# Nanobody substitutions against an SCP2 domain-containing protein

The target is an SCP2 domain-containing protein from a Candidatus Helarchaeota archaeon: MKTEIEIIGEMLFATYYSKEKEERDKLTEDWNRTFLITIKEQGTLIVSIIDGEISIKVIEEGEEKPEVDFEMEADVETLTKFTVYSSYGIKDWFKRFGNILRRKVKFKPFRKIRDVIRMARIMGV

The starting nanobody, numbered sequentially along its chain: QVQLVESGGGLVQAGGSLRLSCAVSGRLSSRSATGWFRQAPGKEREFVAGIAWRNDFTYVADSAKGRFTISRDNAKNSVYLQMDSLKPEDTALYYCAAAPFAAVPFLIFPELYDYWGQGTQVTVSS

This is the structural model for those sequences.
């Protein structure tokens, strides 16, 4: 029986590969990253995108974490909104993201905000 | 204003089939999703299947995988749940729900669905 965090990871994987190859290549051009997504009350995923290929695993308690490029933490509702807002134009994104960031999202380091935006686009349909 | 109306429930023998329909009225964008949830007496509401409208991506819960298929007819603004190989355990009130803004990884979470139908009863006898 799959946990909810396992289902989220499985669906992220399926979402990425449901995109056309051309779209995947554009989203991941010169963008190799490993990062953590902590989903409140659900768990933590480690996600790697290397040469356009995505790898997703659930972090088990006690498991050693590799060095990552950035981390983010939010609840399910906030991640949904963040993903949806990333498909809007850049001007609308700043308007919406600024409010969400201040209130509902933890991420670090802050200098990686553009990577966080890119990941939200990758998570979306 | 969005309204959802389910139909197609009823009584069926184990091993039989039913097709549930969800007529969607009102305006939802391509960023929407529709989900089917069910609730048996004394149990919590359970996700059954969902479909994202942008690309018709579907997900079916493990308890129904291989037996149930979700589909959408954009022209009729309707979503369907084809239920095959029905078991007594599938007996429940089935709800259609819509999320105006959906991300595929989170389709299983009922709190993200803003609009709910009244439900249609499915009863599977042995």
């Amino acid at each position: 029986m799959k946990t909810e965090i396992e289902i989220i990871g499985e669906m992220l994987f399926a979402t990425y590969y449901s995109k056309e190859k051309e779209e995947r290549d554009k989203l991941t051009e010169d963008w190799n990253r490993t990062f953590l997504i902590t989903i409140k009350e659900q768990g933590t995923l480690i996600v790697s995108i290397i040469d356009g290929e995505i790898s997703i695993k659930v972090i088990e308690e006690g498991e050693e974490k590799p060095e990552v490029d950035f981390e983010m933490e939010a609840d399910v509702e906030t991640l949904t909104k963040f993903t949806v807002y990333s498909s809007y134009g850049i001007k609308d994104w700043f308007k919406r993201f600024g409010n969400i960031l201040r209130r509902k999202v933890k991420f670090k380091p802050f200098r990686k905000i553009r990577d966080v935006i890119r990941m939200a686009r990758i998570m979306g349909v | 204003q969005v309204q959802l109306v389910e139909s197609g429930g009823g009584l069926v023998q184990a091993g039989g089939s039913l097709r549930l329909s969800c007529a969607v009225s009102g305006r939802l964008s391509s960023r929407s999703a529709t989900g089917w949830f069910r609730q048996a007496p004394g149990k919590e509401r359970e996700f059954v299947a969902g479909i994202a409208w942008r690309n018709d991506f579907t997900y079916v819960a493990d308890s129904a995988k291989g037996r149930f298929t979700i589909s959408r007819d954009n022209a009729k603004n309707s979503v369907y749940l084809q239920m095959d190989s029905l078991k007594p355990e599938d007996t429940a009130l089935y709800y259609c729900a819509a999320a105006p803004f959906a991300a595929v990884p989170f389709l299983i979470f009922p709190e993200l669905y803003d609009y709910w139908g009244q439900g249609t009863q499915v009863t599977v006898s042995s």

Every structure and outcome here is computed, and none is measured.

## Trp53→Gly/Phe101→Asp/Val104→Ala/Glu111→Arg

Good idea or bad idea for binding: Trp53→Gly/Phe101→Asp/Val104→Ala/Glu111→Arg?

Result: Good idea; predicted affinity rises, and this design becomes the parent. In CDR3, Arg111 forms a salt bridge with target Glu77, which the like-charged glutamate could not. Asp101 keeps phenylalanine's contact with target Val84 and adds a hydrogen bond to Tyr85. Ala104 trades target Met11 for Thr15, while CDR2 Gly53 grazes Val125, replacing a tryptophan without lasting contacts. The new polar pairs plausibly help, but no substitution is isolated.

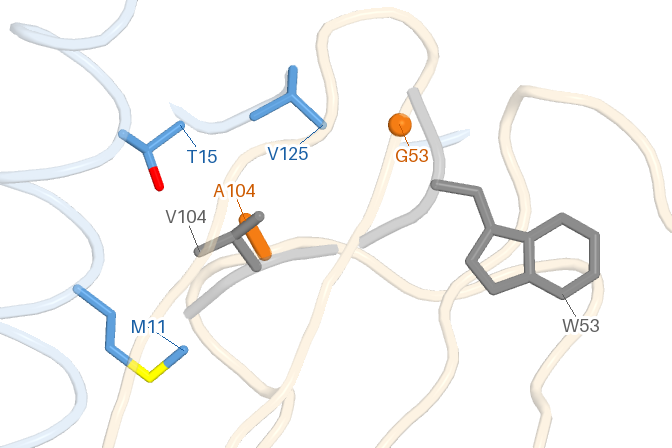
Val104→Ala and Trp53→Gly near target Met11, Thr15 and Val125, with old side chains gray, new ones orange and target residues blue. Only one of the repeated predictions is pictured each time, with dashes for its possible hydrogen bonds; the text counts only contacts that most of the models share.

## Asp101→Leu/Ala104→Val/Arg111→Ser/Leu112→Glu

How does Asp101→Leu/Ala104→Val/Arg111→Ser/Leu112→Glu affect binding?

Result: Predicted binding is impaired, so the parent stays. These CDR3 changes remove the hydrogen bond to target Tyr85, the Thr15 contact and the Glu77 salt bridge. Glu112 hydrogen-bonds to target Thr80 but abandons leucine's packing against Val76 and Glu77. An acid may be unwelcome so near Glu77.

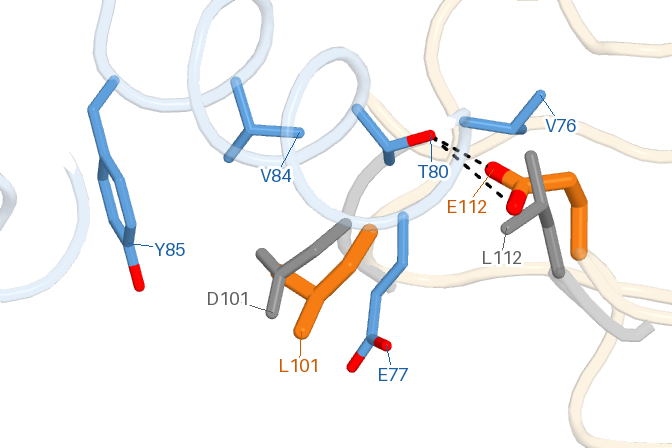
Leu112→Glu and Asp101→Leu with target Val76, Glu77, Thr80, Val84 and Tyr85.

## Gly53→Ser/Leu107→Tyr/Ile108→Glu

What does Gly53→Ser/Leu107→Tyr/Ile108→Glu do to complex formation?

Result: It is predicted to be strongly disfavoured, and the design is dropped. CDR3 Ile108 lay against target Glu4 and Ile7; glutamate still reaches Ile7 but puts a negative charge beside Glu4. That repulsion is the likeliest cause, since Tyr107 retains target Met11 and Ser53 loses only a faint touch on Val125.

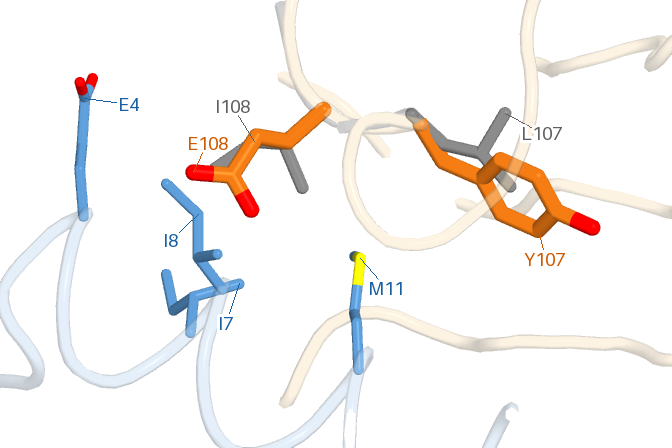
Ile108→Glu and Leu107→Tyr beside target Glu4, Ile7, Ile8 and Met11.

## Asp101→Asn/Ala104→Val/Arg111→Lys

Is the Asp101→Asn/Ala104→Val/Arg111→Lys variant a stronger binder than the parent?

Result: No, it is predicted to be weaker and is not kept. Each swap looks mild, yet Asn101 loses the hydrogen bond to target Tyr85, Val104 loses Thr15, and Lys111 fails to hold Glu77. Positive charge alone may not replace arginine's reach and broad hydrogen-bonding tip.

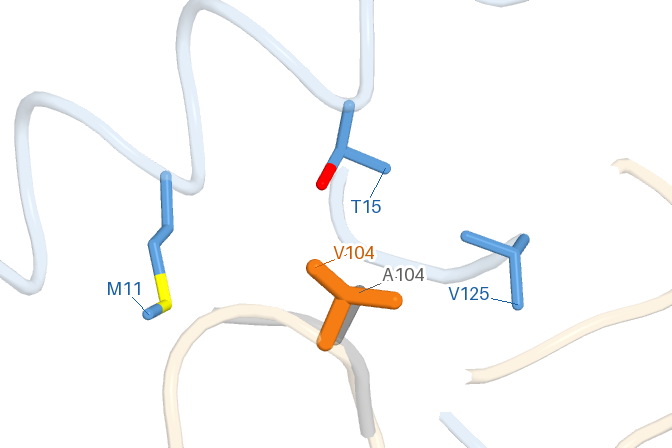
Ala104→Val near target Met11, Thr15 and Val125.

## Pro100→Glu

Suppose someone swapped in Pro100→Glu. Would that be an upgrade?

Result: No, the prediction is more of a wash, and proline stays. Neither residue makes lasting contact with the target from this CDR3 position, which probably explains why a new charge is tolerated.

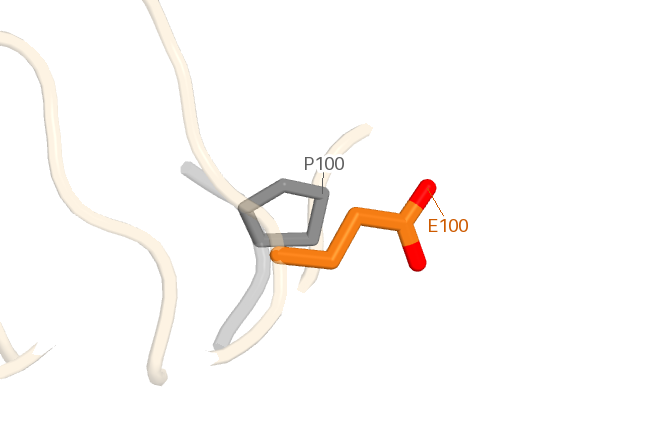
Pro100→Glu, with no target residue close enough to draw.

## Tyr59→Asn

Is Tyr59→Asn a good idea for binding?

Result: Bad idea; predicted binding drops, and tyrosine is retained. CDR2 Tyr59 rests on target Ile7 and Met11 and hydrogen-bonds to Glu10. The shorter asparagine keeps only Met11. This helix face appears to reward a ring that covers nonpolar side chains while delivering a hydroxyl to the acid.

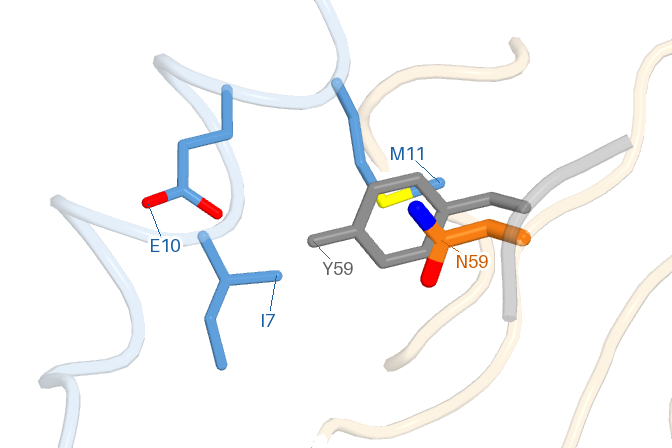
Tyr59→Asn against target Ile7, Glu10 and Met11.

## Phe57→Tyr/Phe109→Tyr/Arg111→Glu/Leu112→Lys

What is the binding outcome of Phe57→Tyr/Phe109→Tyr/Arg111→Glu/Leu112→Lys?

Result: Predicted binding is severely impaired, and the parent stands. CDR2 Tyr57 gains a hydrogen bond to the target's Met11 backbone but loses Val125. In CDR3, Tyr109 loses target Gln42, Glu111 forfeits the Glu77 salt bridge, and Lys112 leaves Val76 and Glu77 for Thr80. Losses around Val76 and Glu77 may dominate, though the blame cannot be divided.

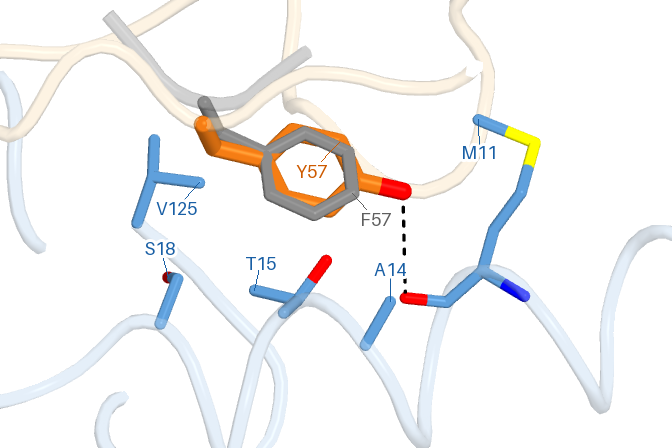
Phe57→Tyr with target Met11, Ala14, Thr15, Ser18 and Val125.

## Arg31→Lys/Ala102→Met/Phe106→Tyr/Arg111→Tyr

How should Arg31→Lys/Ala102→Met/Phe106→Tyr/Arg111→Tyr influence complex formation?

Result: The complex is predicted to be disfavoured, so nothing carries forward. CDR3 Phe106 sits among target Ile8, Val76, Leu79, Thr80 and Met123. Tyrosine loses Met123 and brings a hydroxyl into largely nonpolar surroundings, possibly at a cost. Tyr111 gives up the Glu77 salt bridge, CDR1 Lys31 touches target Ser87 without arginine's hydrogen bond, and Met102 remains as marginal as alanine.

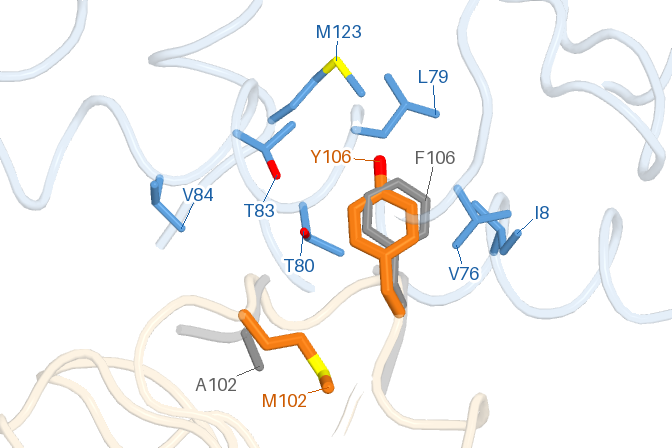
Phe106→Tyr and Ala102→Met among target Ile8, Val76, Leu79, Thr80, Val84 and Met123.

## Ala52→Val

Does Ala52→Val bind more strongly than the parent?

Result: No, it is predicted to be equivalent and is set aside. CDR2 Ala52 only brushes target Val125, and valine makes no lasting contact, so the added bulk seems to buy nothing.

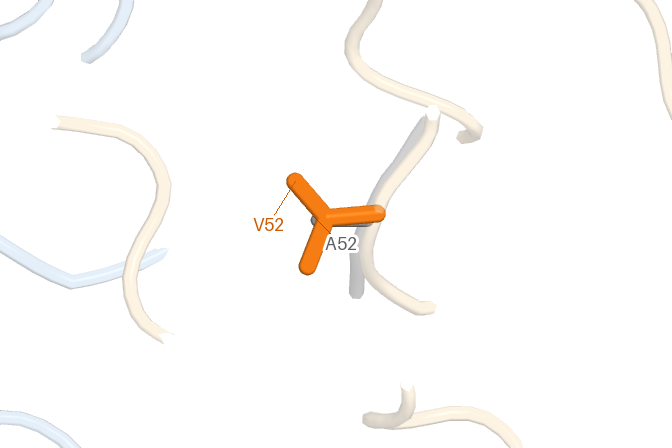
Ala52→Val, with no target residue near enough to show.

## Asp101→His

Would swapping in Asp101→His be an upgrade?

Result: No, predicted binding is about even, and aspartate stays. Histidine keeps the contact with target Val84 but loses the hydrogen bond to Tyr85. That bond therefore looks dispensable, which points toward other substitutions in the earlier designs that lost it.

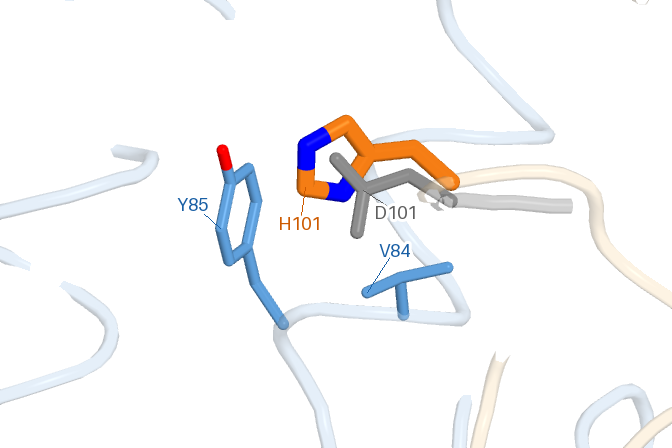
Asp101→His beside target Val84 and Tyr85.

## Leu112→Ser

Leu112→Ser: good or bad for binding?

Result: Bad; modelled binding falls, and leucine stays. Leucine packs against target Val76 and Glu77, whereas serine only skims Val76 and Thr80. With no other substitution present, this suggests that the position needs enough nonpolar bulk to cover the helix.

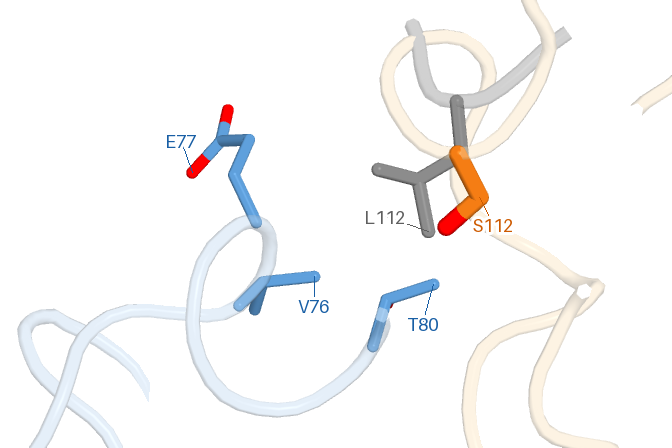
Leu112→Ser near target Val76, Glu77 and Thr80.

## Phe57→Met/Phe109→Leu/Leu112→Pro

How does binding respond to Phe57→Met/Phe109→Leu/Leu112→Pro?

Result: It is predicted to be impaired, leaving the parent in place. Met57 gains target Met11 but loses Ser18 and Val125. Leu109 keeps phenylalanine's partners with a smaller surface, and Pro112 holds target Val76 but not Glu77. Binder Tyr59 and framework Asp62 also lose their links to target Glu10 and Lys2. All the replacements are nonpolar, so shape probably matters too.

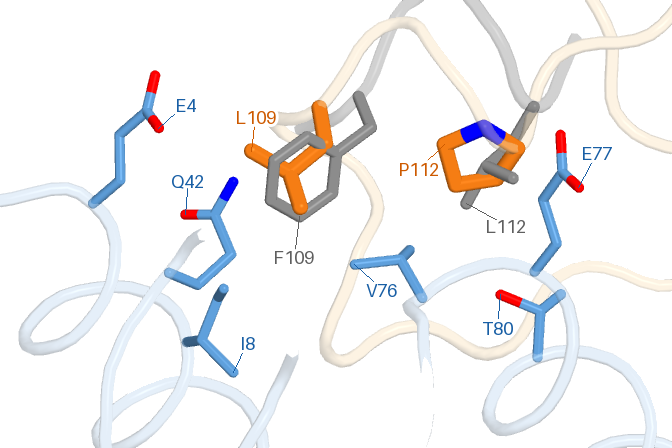
Phe109→Leu and Leu112→Pro with target Glu4, Ile8, Gln42, Val76 and Glu77.

## Leu28→Thr/Ala52→Ser/Ala103→Gly

What does Leu28→Thr/Ala52→Ser/Ala103→Gly mean for complex formation?

Result: It is predicted to be favoured, and this design becomes the parent. CDR3 Ala103 packed against target Thr80; glycine hydrogen-bonds to it through the backbone, perhaps because losing the methyl lets the loop settle closer. Binder Asp101 shifts to target Tyr88 and a salt bridge with Arg96. CDR1 position 28 stays clear of the target and Ser52 still only grazes Val125, making glycine the likeliest contributor, though it is not tested alone.

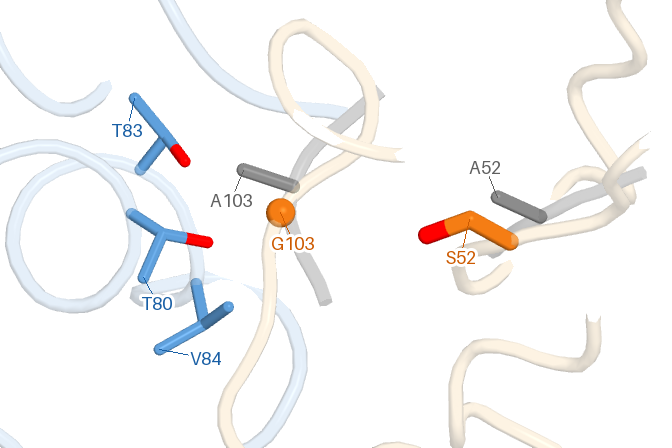
Ala103→Gly and Ala52→Ser, shown with target Thr80, Thr83 and Val84.

## Ala102→Val/Pro105→Tyr/Phe106→Met/Leu107→Val

Is Ala102→Val/Pro105→Tyr/Phe106→Met/Leu107→Val a stronger binder than the parent?

Result: No, it is predicted to be much weaker and is discarded. Tyr105 keeps proline's target partners, Leu12 and Thr83, and adds Ile8, Met11 and Met123. However, Met106 loses target Val76, Val107 nearly lets go of Met11, and Val102 remains peripheral. Tyrosine's extra contacts may not repay thinner packing nearby and the loss of proline's rigidity.

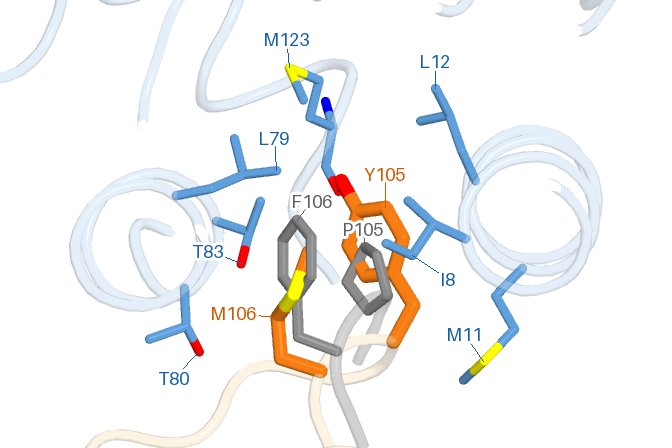
Pro105→Tyr and Phe106→Met among target Ile8, Met11, Leu12, Leu79, Thr80 and Met123.

## Gly103→Asn

Suppose Gly103→Asn goes in. Is that an upgrade?

Result: No, it is a predicted downgrade, so glycine stays. Asparagine hydrogen-bonds to target Thr83, but the backbone bond to Thr80 disappears, as do binder Asp101's links to target Tyr88 and Arg96. A side chain here seems to disturb how the loop sits against the helix.

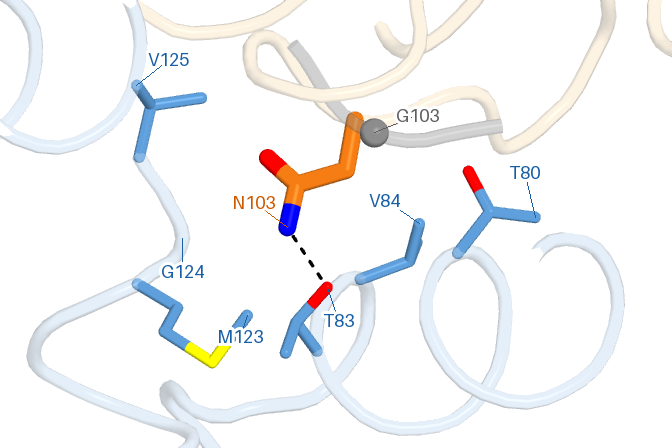
Gly103→Asn near target Thr80, Thr83, Val84 and Met123.

## Phe57→Tyr/Asp101→Ala/Pro105→Met/Leu112→Phe

Good idea or bad idea: Phe57→Tyr/Asp101→Ala/Pro105→Met/Leu112→Phe?

Result: Bad idea; predicted binding drops sharply, and the parent is kept. Tyr57 gains target Met11 but loses Thr15, Ser18 and Val125. Ala101 exchanges target Tyr88, Arg96 and Phe97 for Val84. Met105 reaches target Ile8 and Met123 but removes proline's backbone constraint, and Phe112 retains only Thr80. The damage is probably shared among several sites.

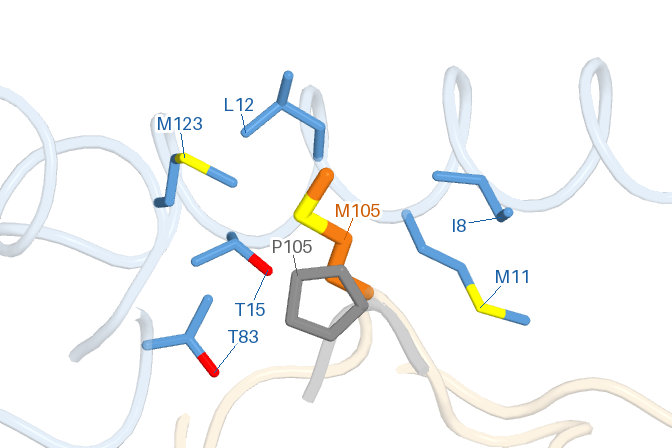
Pro105→Met with target Ile8, Met11, Leu12, Thr83 and Met123.

## Arg31→Ile

How would you characterise binding after Arg31→Ile?

Result: Predicted binding improves, and the substitution is kept. CDR1 Arg31 touched target Ser87, while isoleucine has no lasting target contact. Elsewhere, binder Phe57 gains target Met11, and Asp101 returns to Tyr85, leaving Tyr88, Arg96 and Phe97. The benefit may be indirect; the contacts do not clearly explain it.

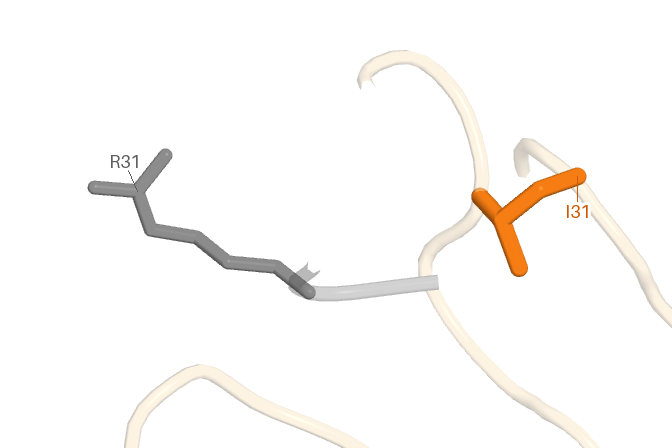
Arg31→Ile, with the old binder laid onto the new pose and no target residue close enough to draw.

## The resulting nanobody

The best design carries Leu28→Thr/Arg31→Ile/Ala52→Ser/Trp53→Gly/Phe101→Asp/Ala103→Gly/Val104→Ala/Glu111→Arg. It is predicted to bind far better than the starting nanobody, with a confidently modelled interface.

Its sequence: QVQLVESGGGLVQAGGSLRLSCAVSGRTSSISATGWFRQAPGKEREFVAGISGRNDFTYVADSAKGRFTISRDNAKNSVYLQMDSLKPEDTALYYCAAAPDAGAPFLIFPRLYDYWGQGTQVTVSS

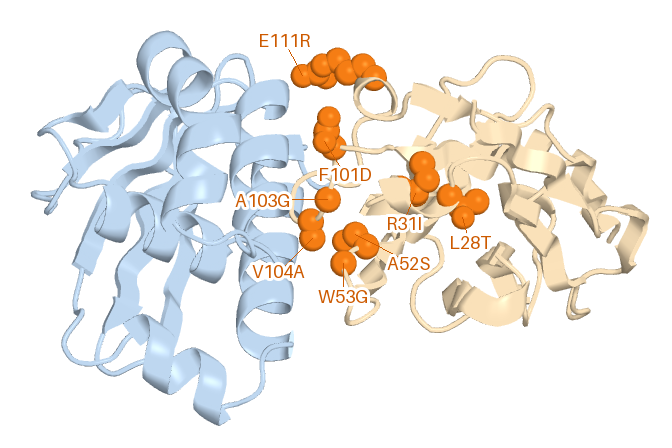
The final complex, with the target pale blue, the binder pale orange and side chains that differ from the start as orange spheres.

## What does this target want from a binder?

The predictions favor a nonpolar CDR3 surface against the target's helices. Binder Pro105 meets target Ile8, Met11 and Leu12, while Phe106 covers Ile8, Val76, Leu79 and Thr80. Binder Leu107, Ile108 and Phe109 extend this surface over target Met11, Ile7, Glu4 and Gln42, and Leu112 covers Val76 and Glu77. From CDR2, they favor phenylalanine at 57 and tyrosine at 59, whose hydroxyl reaches target Glu10.

Small residues suit binder positions 103 and 104, where the final backbone hydrogen-bonds to target Thr80 and Thr83. Binder Arg111 and Asp62 supply complementary charges for target Glu77 and Lys2. Isoleucine is preferred to arginine at 31, while positions 52, 100 and 101 tolerate the single swaps tried.

The clearest things to avoid, by prediction, are asparagine at 59 or 103 and serine at 112. Designs that place an acid beside target Glu4, replace binder Arg111, or alter Phe57, Pro105, Phe106 or Phe109 also fare worse, though that evidence comes only from combined substitutions.